Substitutions in a minibinder against a dirigent protein

The target was a dirigent protein from the grass tribe Andropogoneae, and the sequence used may represent only one domain of it. The binding site lay along an exposed beta strand and took in the neighboring loops and a short helix. All structures here were computed, and every statement about binding is a prediction drawn from the modeled interface, not a measurement.

Target sequence: MAMNPPSSIVASMAAPVPAKFTKFTFRTLYIRRTDPGSKEMSQAGRPSDQLGRRNISDCPIYDGRGSNASLVGRIQGITVQIGNAHQLVTIVFETQRLKGSTLLTNGMVTAGSDEWAIYGGTGVFAMATGIIKRKNLADRTGGNTDELSMEVFCPVFG

Starting binder, 75 residues: MYIEVEILLAAYLNDPEVQEQLRGFLRDKQGIDTSDMSNEEVLAAIRAVAEDQSPDGRVILVSDLDGNVLRVVRA

Here is the predicted structure of the unmutated complex.
């Protein structure tokens, strides 16, 4: 091939096949970070600026805040201070039809509301993209819960 | 908890798991016997329930997390 692709590459794609997607919407899920089943470990960063300070976590995700809520899955990974706090995590589903499927998500963690990218998935969510909207629900009783909503787009090829 | 699953129905004509979910909805929520229906007839019935007359038929399945479809609506 020549060093520069010819303009005909654009022309040969003039009639692309439309992409098909399945869209999953999860309206409200809750990460319970202070639940008795939560596992967290904190490690110090550099004293001068906290570079590398990190929290390694494995926390349950429920479909509600009350004692009758059902376990949906777990969120597992790391939040690390690299200028901003970055969260690099996998959501692992444990409900019967989704068991073992995952979503791969990254984003920043702030004191209030955040958006996290879904940049992949496995199982039911193979090749997923999407967005998670996060809101921290800090309360005065010492609980730490994140409220999530998710839109997940999975391509359908065929 | 419920999730909303928006699908293009024609893409699932030959997906046995989705077909069984749709047949379950028609049987259990609509009272429609699907035992003699082809997969194409199941999709047509779903489009009728959703009141979706588009040629390709995108619908939203309101499901629980165990895969039971509880409602079907037009996308």
């Amino acid at each position: 091939m020549a060093m520069n692709p010819p303009s005909s590459i654009v022309a040969s794609m003039a009639a692309p096949v439309p992409a098909k997607f399945t869209k999953f919407t999860f309206r409200t899920l809750y990460i319970r970070r202070t639940d008795p089943g939560s596992k967290e470990m904190s490690q110090a960063g550099r004293p001068s600026d906290q570079l590398g300070r990190r929290n390694i976590s494995d926390c349950p995700i429920y479909d509600g805040r009350g004692s009758n809520a059902s376990l949906v899955g777990r969120i597992q990974g790391i939040t690390v201070q690299i200028g901003n706090a970055h969260q690099l995590v996998t959501i692992v589903f444990e409900t019967q039809r989704l068991k073992g499927s995952t979503l791969l998500t990254n984003g920043m963690v702030t004191a209030g509301s955040d958006e996290w990218a879904i940049y992949g998935g496995t199982g039911v969510f193979a090749m997923a993209t999407g967005i998670i909207k996060r809101k921290n629900l800090a309360d005065r009783t010492g609980g730490n819960t994140d409220e999530l909503s998710m839109e997940v787009f999975c391509p359908v090829f065929g | 908890m419920y999730i909303e699953v928006e699908i293009l129905l024609a893409a699932y004509l030959n997906d046995p798991e989705v077909q069984e979910q749709l047949r379950g909805f028609l049987r259990d929520k609509q009272g429609i016997d699907t035992s003699d229906m082809s997969n194409e007839e199941v999709l047509a019935a779903i489009r009728a329930v959703a009141e979706d007359q588009s040629p390709d038929g995108r619908v939203i399945l309101v499901s629980d997390l165990d895969g039971n479809v509880l409602r079907v609506v037009r996308a």

In the starting model, the binder's first strand ran alongside the target's, with backbone hydrogen bonds from binder Glu4 and Glu6 to target Thr25 and Lys23. Binder Val5 and Ile3 rested on target Phe24 and Phe26, and binder Glu4 formed a salt bridge with target Arg27. Further contacts reached target Lys20 to Thr22 on one side, and Leu29, Asp63, Val72, Thr95 and Arg97 on the other. Each mutant carried one substitution in the binder and was compared with the parent sequence, meaning the best design up to that point.

Mutant 1. Methionine 1 was changed to leucine. At the binder's N-terminus, the methionine had lain against target Phe26, Leu29 and Asp63. Predicted affinity fell steeply, and the parent sequence was kept. The mutant could not be placed reliably on the target. Leucine is also hydrophobic, but it is shorter and branched, so methionine's flexible reach may have been needed to fit among these three residues.

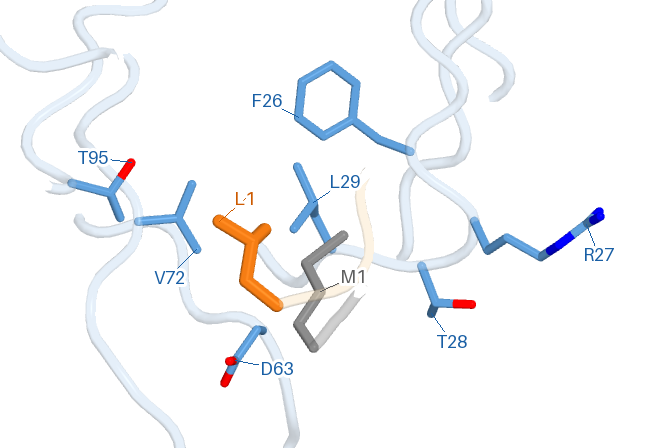
Methionine 1 (old side chain, gray) to leucine (new side chain, orange), with target residues in blue, including Phe26, Leu29 and Asp63. Each close-up shows one of several predicted models, with close polar atoms joined by dashes; the text goes by what most predictions agree on, which may be fewer bonds.

Mutant 2. Valine 59, in the binder's second strand, was changed to proline. The valine had made no consistent contact with the target. The predicted effect was strongly negative, and the substitution was dropped. No dependable binding arrangement emerged. Proline lacks the backbone NH used in strand pairing, so it probably disturbed the binder's own sheet, right beside the target-contacting Arg58.

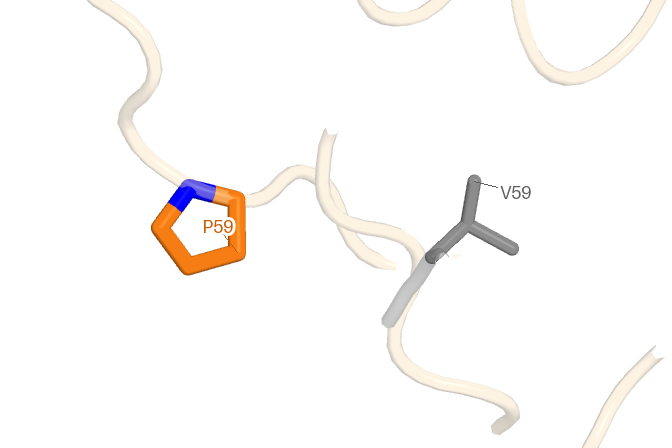
Valine 59 to proline, superimposed on the earlier design's pose, with no target residue near enough to draw.

Mutant 3. Tyrosine 12, in a binder loop, was changed to phenylalanine. The tyrosine had been hydrogen-bonded to target Thr22. Predicted affinity rose, and this mutant became the parent sequence. The phenylalanine only grazed Thr22, while elsewhere binder Asp66 came to rest against target Gln96. The hydrogen bond was evidently dispensable. A hydroxyl must give up water to enter an interface, and a plain aromatic ring may have suited this spot better by avoiding that cost.

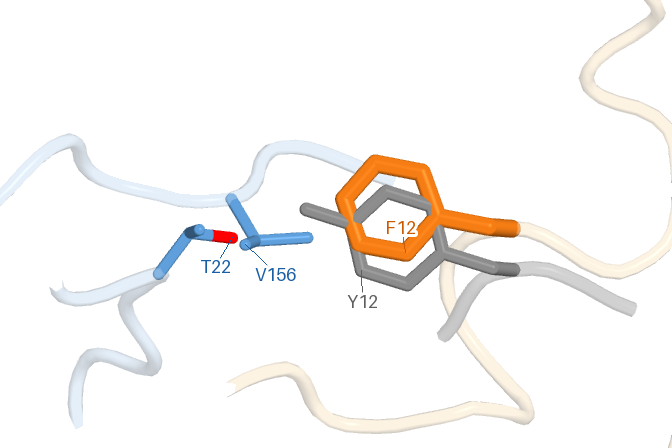
Tyrosine 12 to phenylalanine, shown with target Thr22 and Val156.

Mutant 4. Leucine 65, a loop residue, was changed to histidine. It had sat against target Val72 and Thr95, with a backbone hydrogen bond to the latter. The predicted effect was negative, so the leucine stayed. Histidine touched target Asp63 and Thr95 but lost both Val72 and the hydrogen bond. Binder Ile7 gained contact with target Thr22, and binder Met1 left target Phe26. A flat, polar ring was probably a poorer match than leucine for the nonpolar surface around Val72.

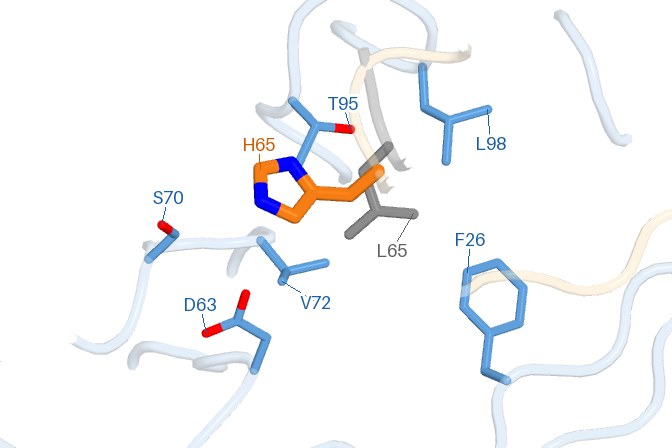
Leucine 65 to histidine, with target residues including Asp63, Val72 and Thr95.

Mutant 5. Leucine 8, at the end of the first strand, was changed to proline. Its side chain had leaned on target Lys20. The predicted effect was positive, and the proline was carried forward. It made only glancing contact with target Phe21 and Thr22, but two other binder residues gained contacts: Ile7 with target Thr22, and Phe12 with target Val156. The benefit therefore seemed indirect. Lying beyond the residues that paired with the target strand, proline may have fixed the backbone in a shape that presented these hydrophobic neighbors well.

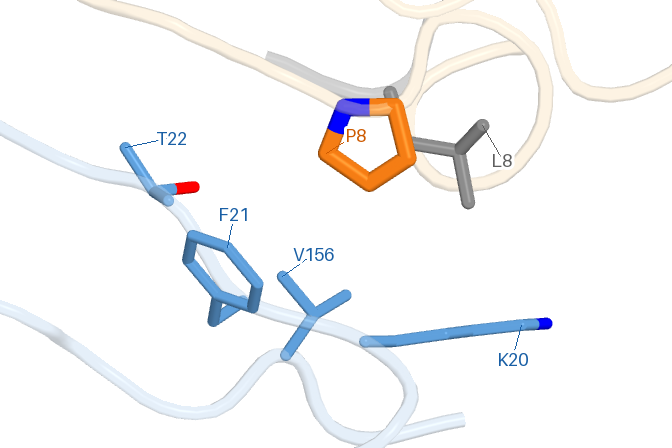
Leucine 8 to proline, shown with target Lys20, Phe21, Thr22 and Val156.

Mutant 6. Glutamate 17, in the binder's first helix, was changed to aspartate. The glutamate had formed a salt bridge with target Arg97 in the starting model but only brushed it in the current parent. Predicted affinity hardly moved, and the parent sequence was retained. The shorter aspartate had no lasting contact with the target, which suggested that the link to Arg97 had contributed little.

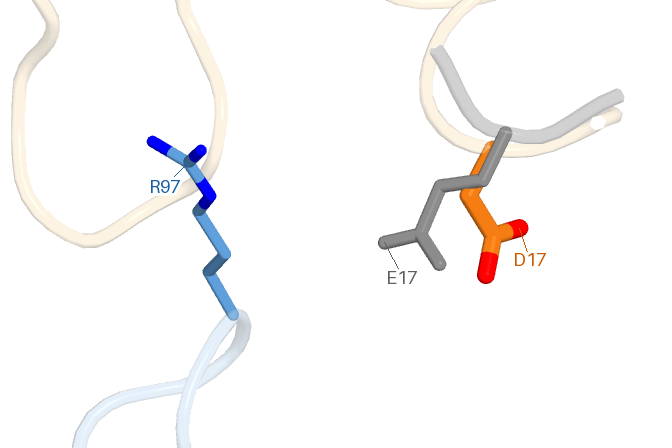
Glutamate 17 to aspartate, shown with target Arg97.

Mutant 7. Aspartate 52, a loop residue with no regular target contact, was changed to isoleucine. Predicted affinity fell, and the substitution was not kept. Isoleucine did not reach the target either, but binder Phe12 lost its contact with target Val156. Replacing a small, charged loop residue with a branched hydrophobic one may have shifted the binder's local structure, although the contacts did not show how this would reach Phe12.

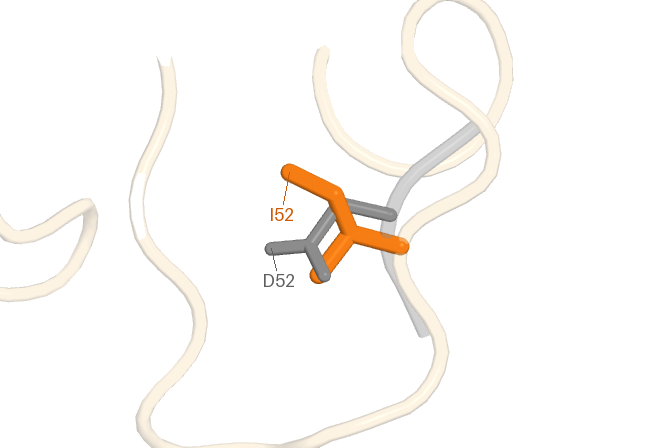
Aspartate 52 to isoleucine, with no target residue within drawing distance.

Mutant 8. Arginine 58, in the second strand, was changed to aspartate. The arginine had lain against target Phe21 and hydrogen-bonded to its backbone. There was a large fall in predicted affinity, and the arginine was retained. Aspartate formed a salt bridge with target Lys20 instead, and the interface rearranged. Binder Tyr2 gained a backbone hydrogen bond with target Arg27, while binder Glu6 and Pro8 settled against target Lys23 and Phe21, respectively. However, binder Met1, Ile7 and Leu65 lost their respective contacts with target Phe26, Thr22 and Val72. The new charge pair apparently could not replace a long side chain that both covered Phe21 and donated a hydrogen bond to it.

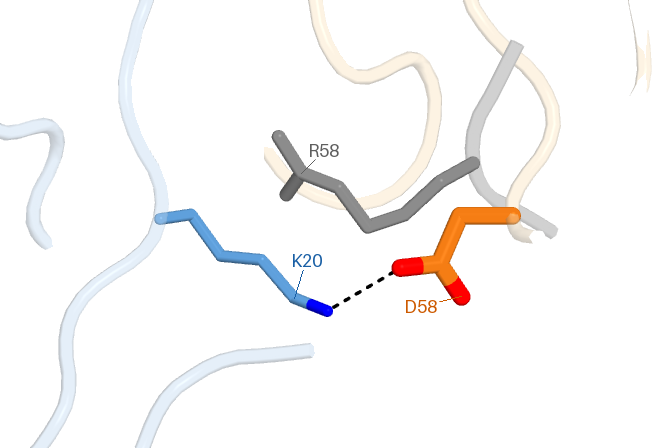
Arginine 58 to aspartate, with the earlier binder superimposed on the new pose and target Lys20 drawn.

Mutant 9. Aspartate 64 was changed to glutamine. It had not engaged the target steadily, though it directly preceded binder Leu65 and Asp66, which had. The predicted effect was severely negative, leaving the parent sequence in place. The model gave no trustworthy placement for the mutant. Aspartate often braces a turn by accepting hydrogen bonds from nearby backbone NH groups, and the longer, neutral glutamine may have been unable to do so.

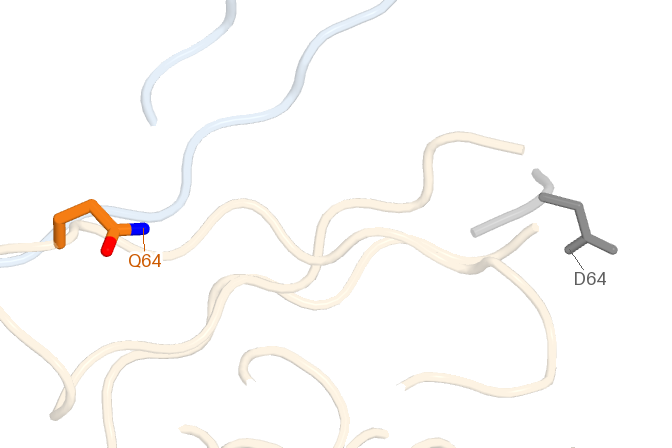
Aspartate 64 to glutamine, overlaid on the earlier design's pose, with no target residue close enough to show.

Mutant 10. Isoleucine 3, in the first strand, was changed to leucine. The isoleucine had rested on target Phe26. The predicted effect was neutral, and isoleucine remained in the parent sequence. Leucine touched both target Phe24 and Phe26, and binder Leu65 gained a backbone hydrogen bond to target Thr95. The two isomers seemed to cover this aromatic patch about equally well, despite the added contacts.

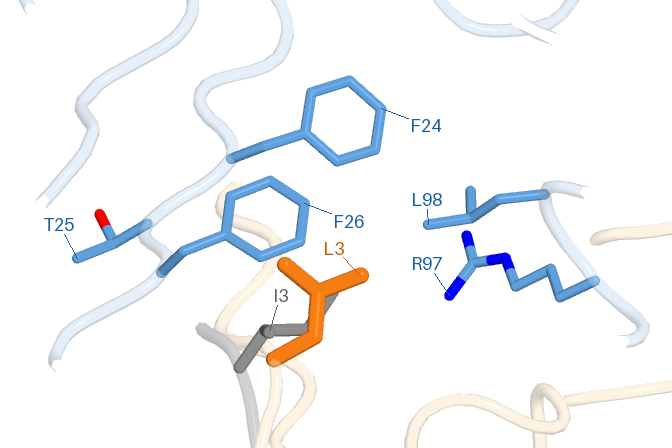
Isoleucine 3 to leucine, with target residues including Phe24 and Phe26.

Mutant 11. Isoleucine 3, the same partner of target Phe26, was changed to serine. Predicted affinity fell sharply, and the mutant was set aside. Its position on the target was left uncertain. Serine is small and polar, and it probably left the phenylalanine ring without a nonpolar surface to meet.

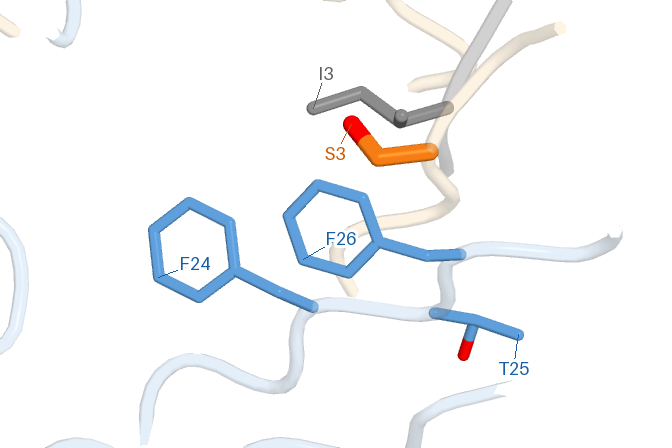
Isoleucine 3 to serine, shown with target Phe24, Thr25 and Phe26.

Mutant 12. Isoleucine 3 was changed to asparagine, again replacing the side chain that lay on target Phe26. The predicted effect was heavily negative, so the parent sequence stood. No convincing complex was obtained. Asparagine is fairly close in shape to the tolerated leucine but ends in a polar amide, which pointed to a need for hydrophobic character as well as bulk.

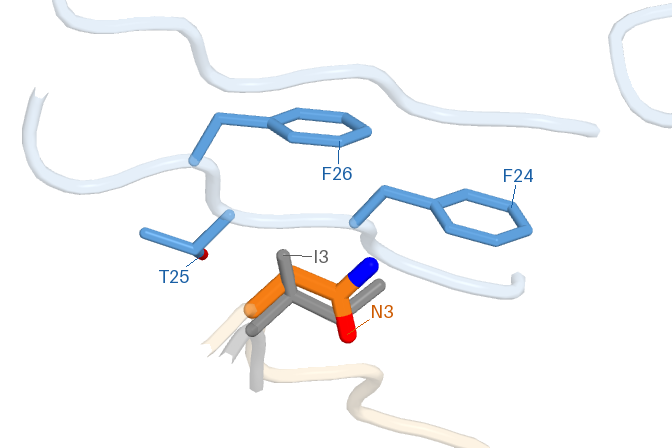
Asparagine in place of isoleucine 3, beside target Phe24, Thr25 and Phe26.

Mutant 13. Isoleucine 3, opposite target Phe26, was changed to tryptophan. Predicted affinity fell by a wide margin, and the substitution was discarded. The indole kept contact with Phe26 and extended to target Thr95 and Leu98. Binder Gln21 and Gly67 picked up contacts with target Arg97, and binder Leu65 with target Asp63, while binder Met1 lost target Phe26. The large ring may have wedged the surfaces into a poorer fit, even as it touched more residues. Together, the substitutions here suggested that position 3 needed a nonpolar side chain of moderate size.

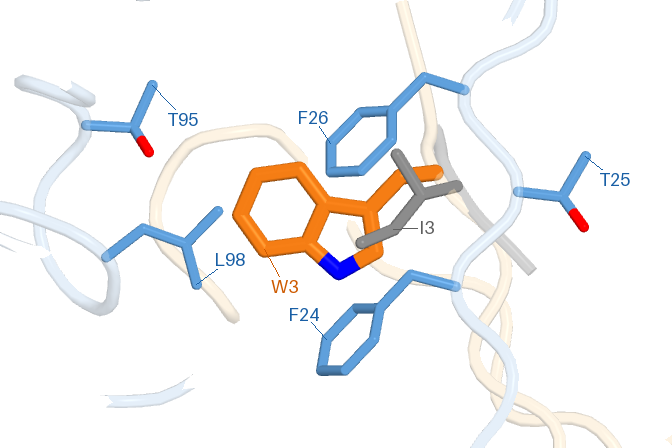
Isoleucine 3 to tryptophan, with target residues including Phe26, Thr95 and Leu98.

Mutant 14. Aspartate 66, in the loop beside Leu65, was changed to proline. It had been in light contact with target Gln96 and Arg97. A large negative effect was predicted, and the aspartate was kept. The mutant had no well-defined position on the target. Losing such light contacts seemed too little to account for this. More likely, proline's restricted backbone and missing NH distorted the turn that held Leu65 against the target.

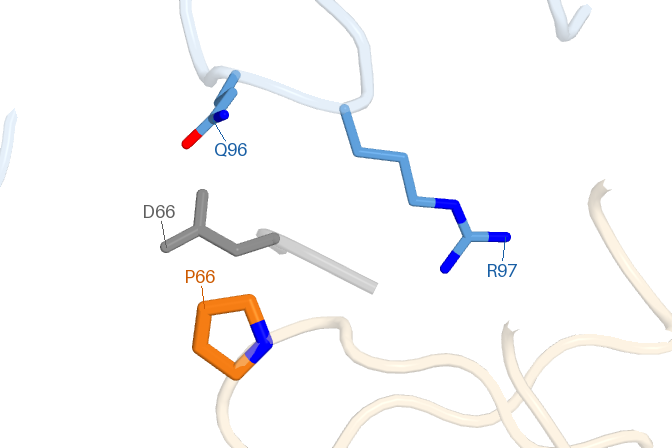
Aspartate 66 to proline, superimposed on the earlier design's pose, with target Gln96 and Arg97.

Mutant 15. Aspartate 64, which lacked a consistent target contact, was changed to serine. Predicted affinity fell drastically, and the parent sequence was unchanged. As with glutamine, the binding arrangement could not be established. Since neither a longer nor a smaller neutral polar residue could stand in, the carboxylate itself probably mattered, perhaps for holding the loop in shape.

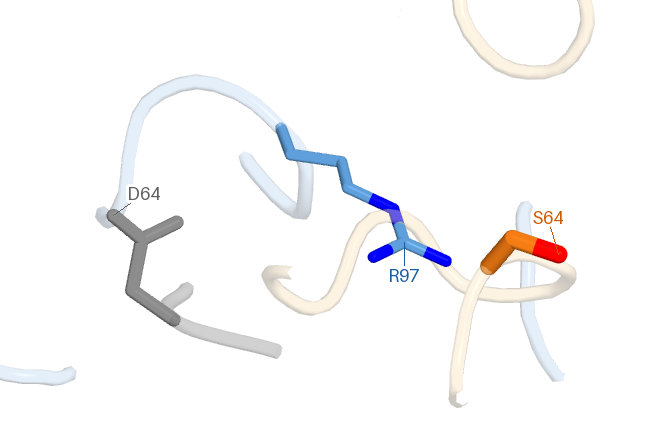
Aspartate 64 to serine, overlaid on the earlier design's pose, with target Arg97.

Mutant 16. Glutamate 17, the helix residue just within reach of target Arg97, was changed to proline. Predicted affinity stayed about level, and the proline was not adopted. It made no persistent target contact, and binder Met1 slipped off target Phe26. Proline usually disrupts helices, but it is often accommodated in the first turn, which may explain the tolerance here.

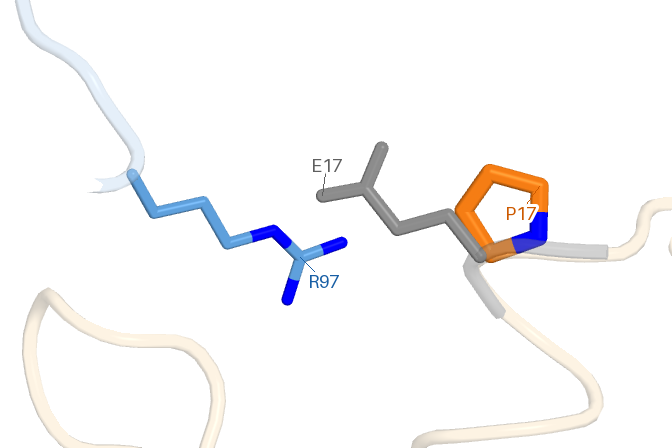
Glutamate 17 to proline, shown with target Arg97.

Mutant 17. Leucine 13, next to Phe12 in the loop, was changed to lysine. The leucine had no stable contact with the target. Predicted affinity rose, and the mutant became the new parent sequence. Lysine also stayed clear of the target, and the only contact change was the loss of binder Met1's contact with target Phe26, so the contacts did not explain the gain. If this position faced solvent, a charged side chain may simply have suited it better.

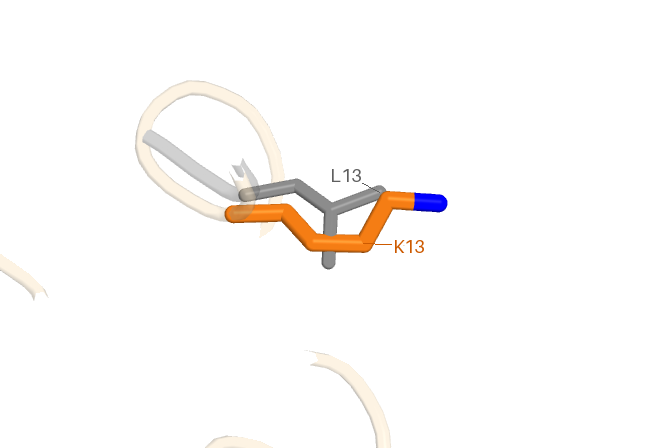
Leucine 13 to lysine, with no target residue near enough to appear.

Mutant 18. Glutamate 17 was changed to leucine. In the current parent, the glutamate again formed a salt bridge with target Arg97. The predicted effect was negligible, and the parent sequence was kept. Leucine did not hold any contact with the target. With aspartate, proline and leucine all tolerated, this salt bridge appeared to add little, as is common for charge pairs exposed to water.

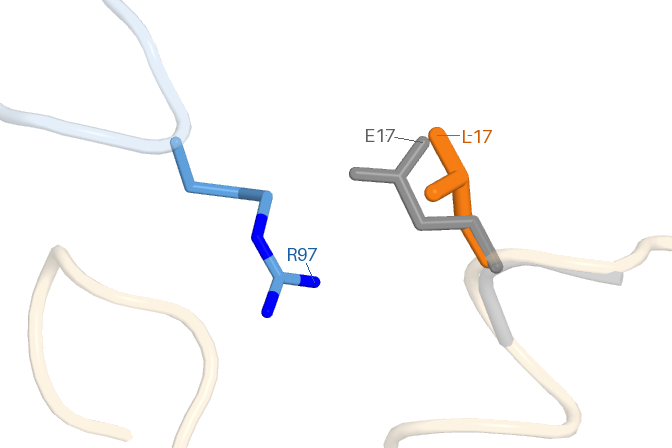
Glutamate 17 to leucine, shown with target Arg97.

Mutant 19. Glutamate 20, further along the first helix and without a steady partner on the target, was changed to glycine. Predicted affinity was essentially unchanged, so the glutamate stayed. Glycine likewise made no lasting contact, and binder Asp66 lost a hydrogen bond to the backbone of target Gln96. Neither that bond nor the side chain at position 20 seemed to be essential.

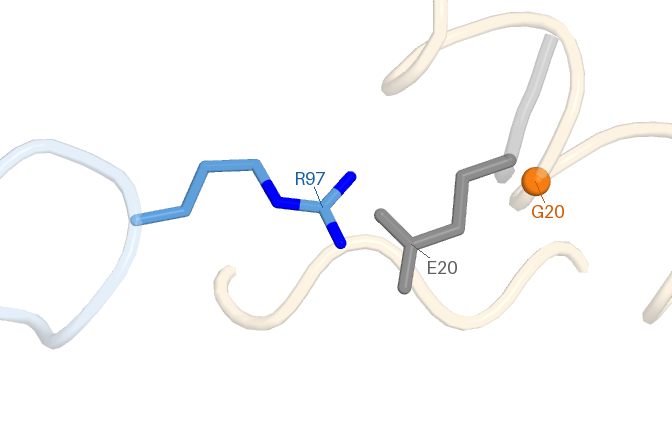
Glutamate 20 to glycine, shown with target Arg97.

The best design was mutant 17, which combined tyrosine 12 to phenylalanine, leucine 8 to proline and leucine 13 to lysine. Its predicted affinity was far above that of the starting binder, and its interface was modeled with confidence.

Final binder: MYIEVEIPLAAFKNDPEVQEQLRGFLRDKQGIDTSDMSNEEVLAAIRAVAEDQSPDGRVILVSDLDGNVLRVVRA

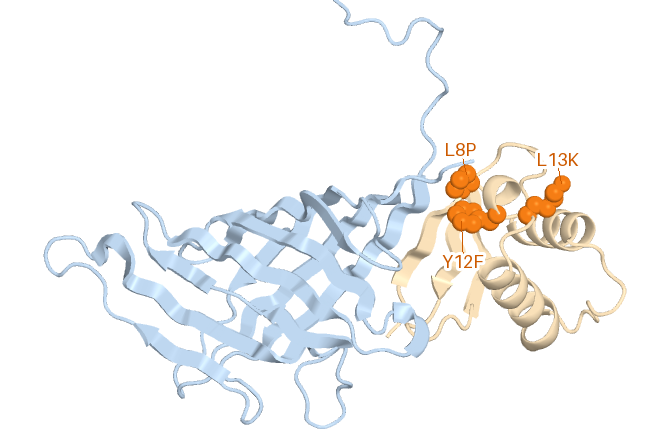
The whole final complex, with the target in pale blue, the binder in pale orange and the side chains that differ from the start as orange spheres.

Overall, the predictions favored a binder strand paired with target Lys23 and Thr25, with nonpolar side chains on either side of that pairing. Binder Glu4, Val5 and Glu6 formed its center, though they were never substituted. Position 3 needed a medium-sized aliphatic residue, isoleucine or leucine, against target Phe26. Methionine was preferred to leucine at position 1, by target Leu29 and Asp63, and leucine to histidine at position 65, by target Val72 and Thr95. At the other end of the site, the models favored Arg58 against target Phe21, Phe12 against target Val156, and Pro8 beside the Ile7 contact with target Thr22.

Away from direct contact, the predictions favored lysine at position 13 and aspartate at positions 52 and 64, while helix positions 17 and 20 accepted every replacement tried. The changes to avoid, according to the models, were polar or very bulky residues at position 3, charge reversal at position 58, loss of the carboxylate at position 64, and proline at position 59 or 66.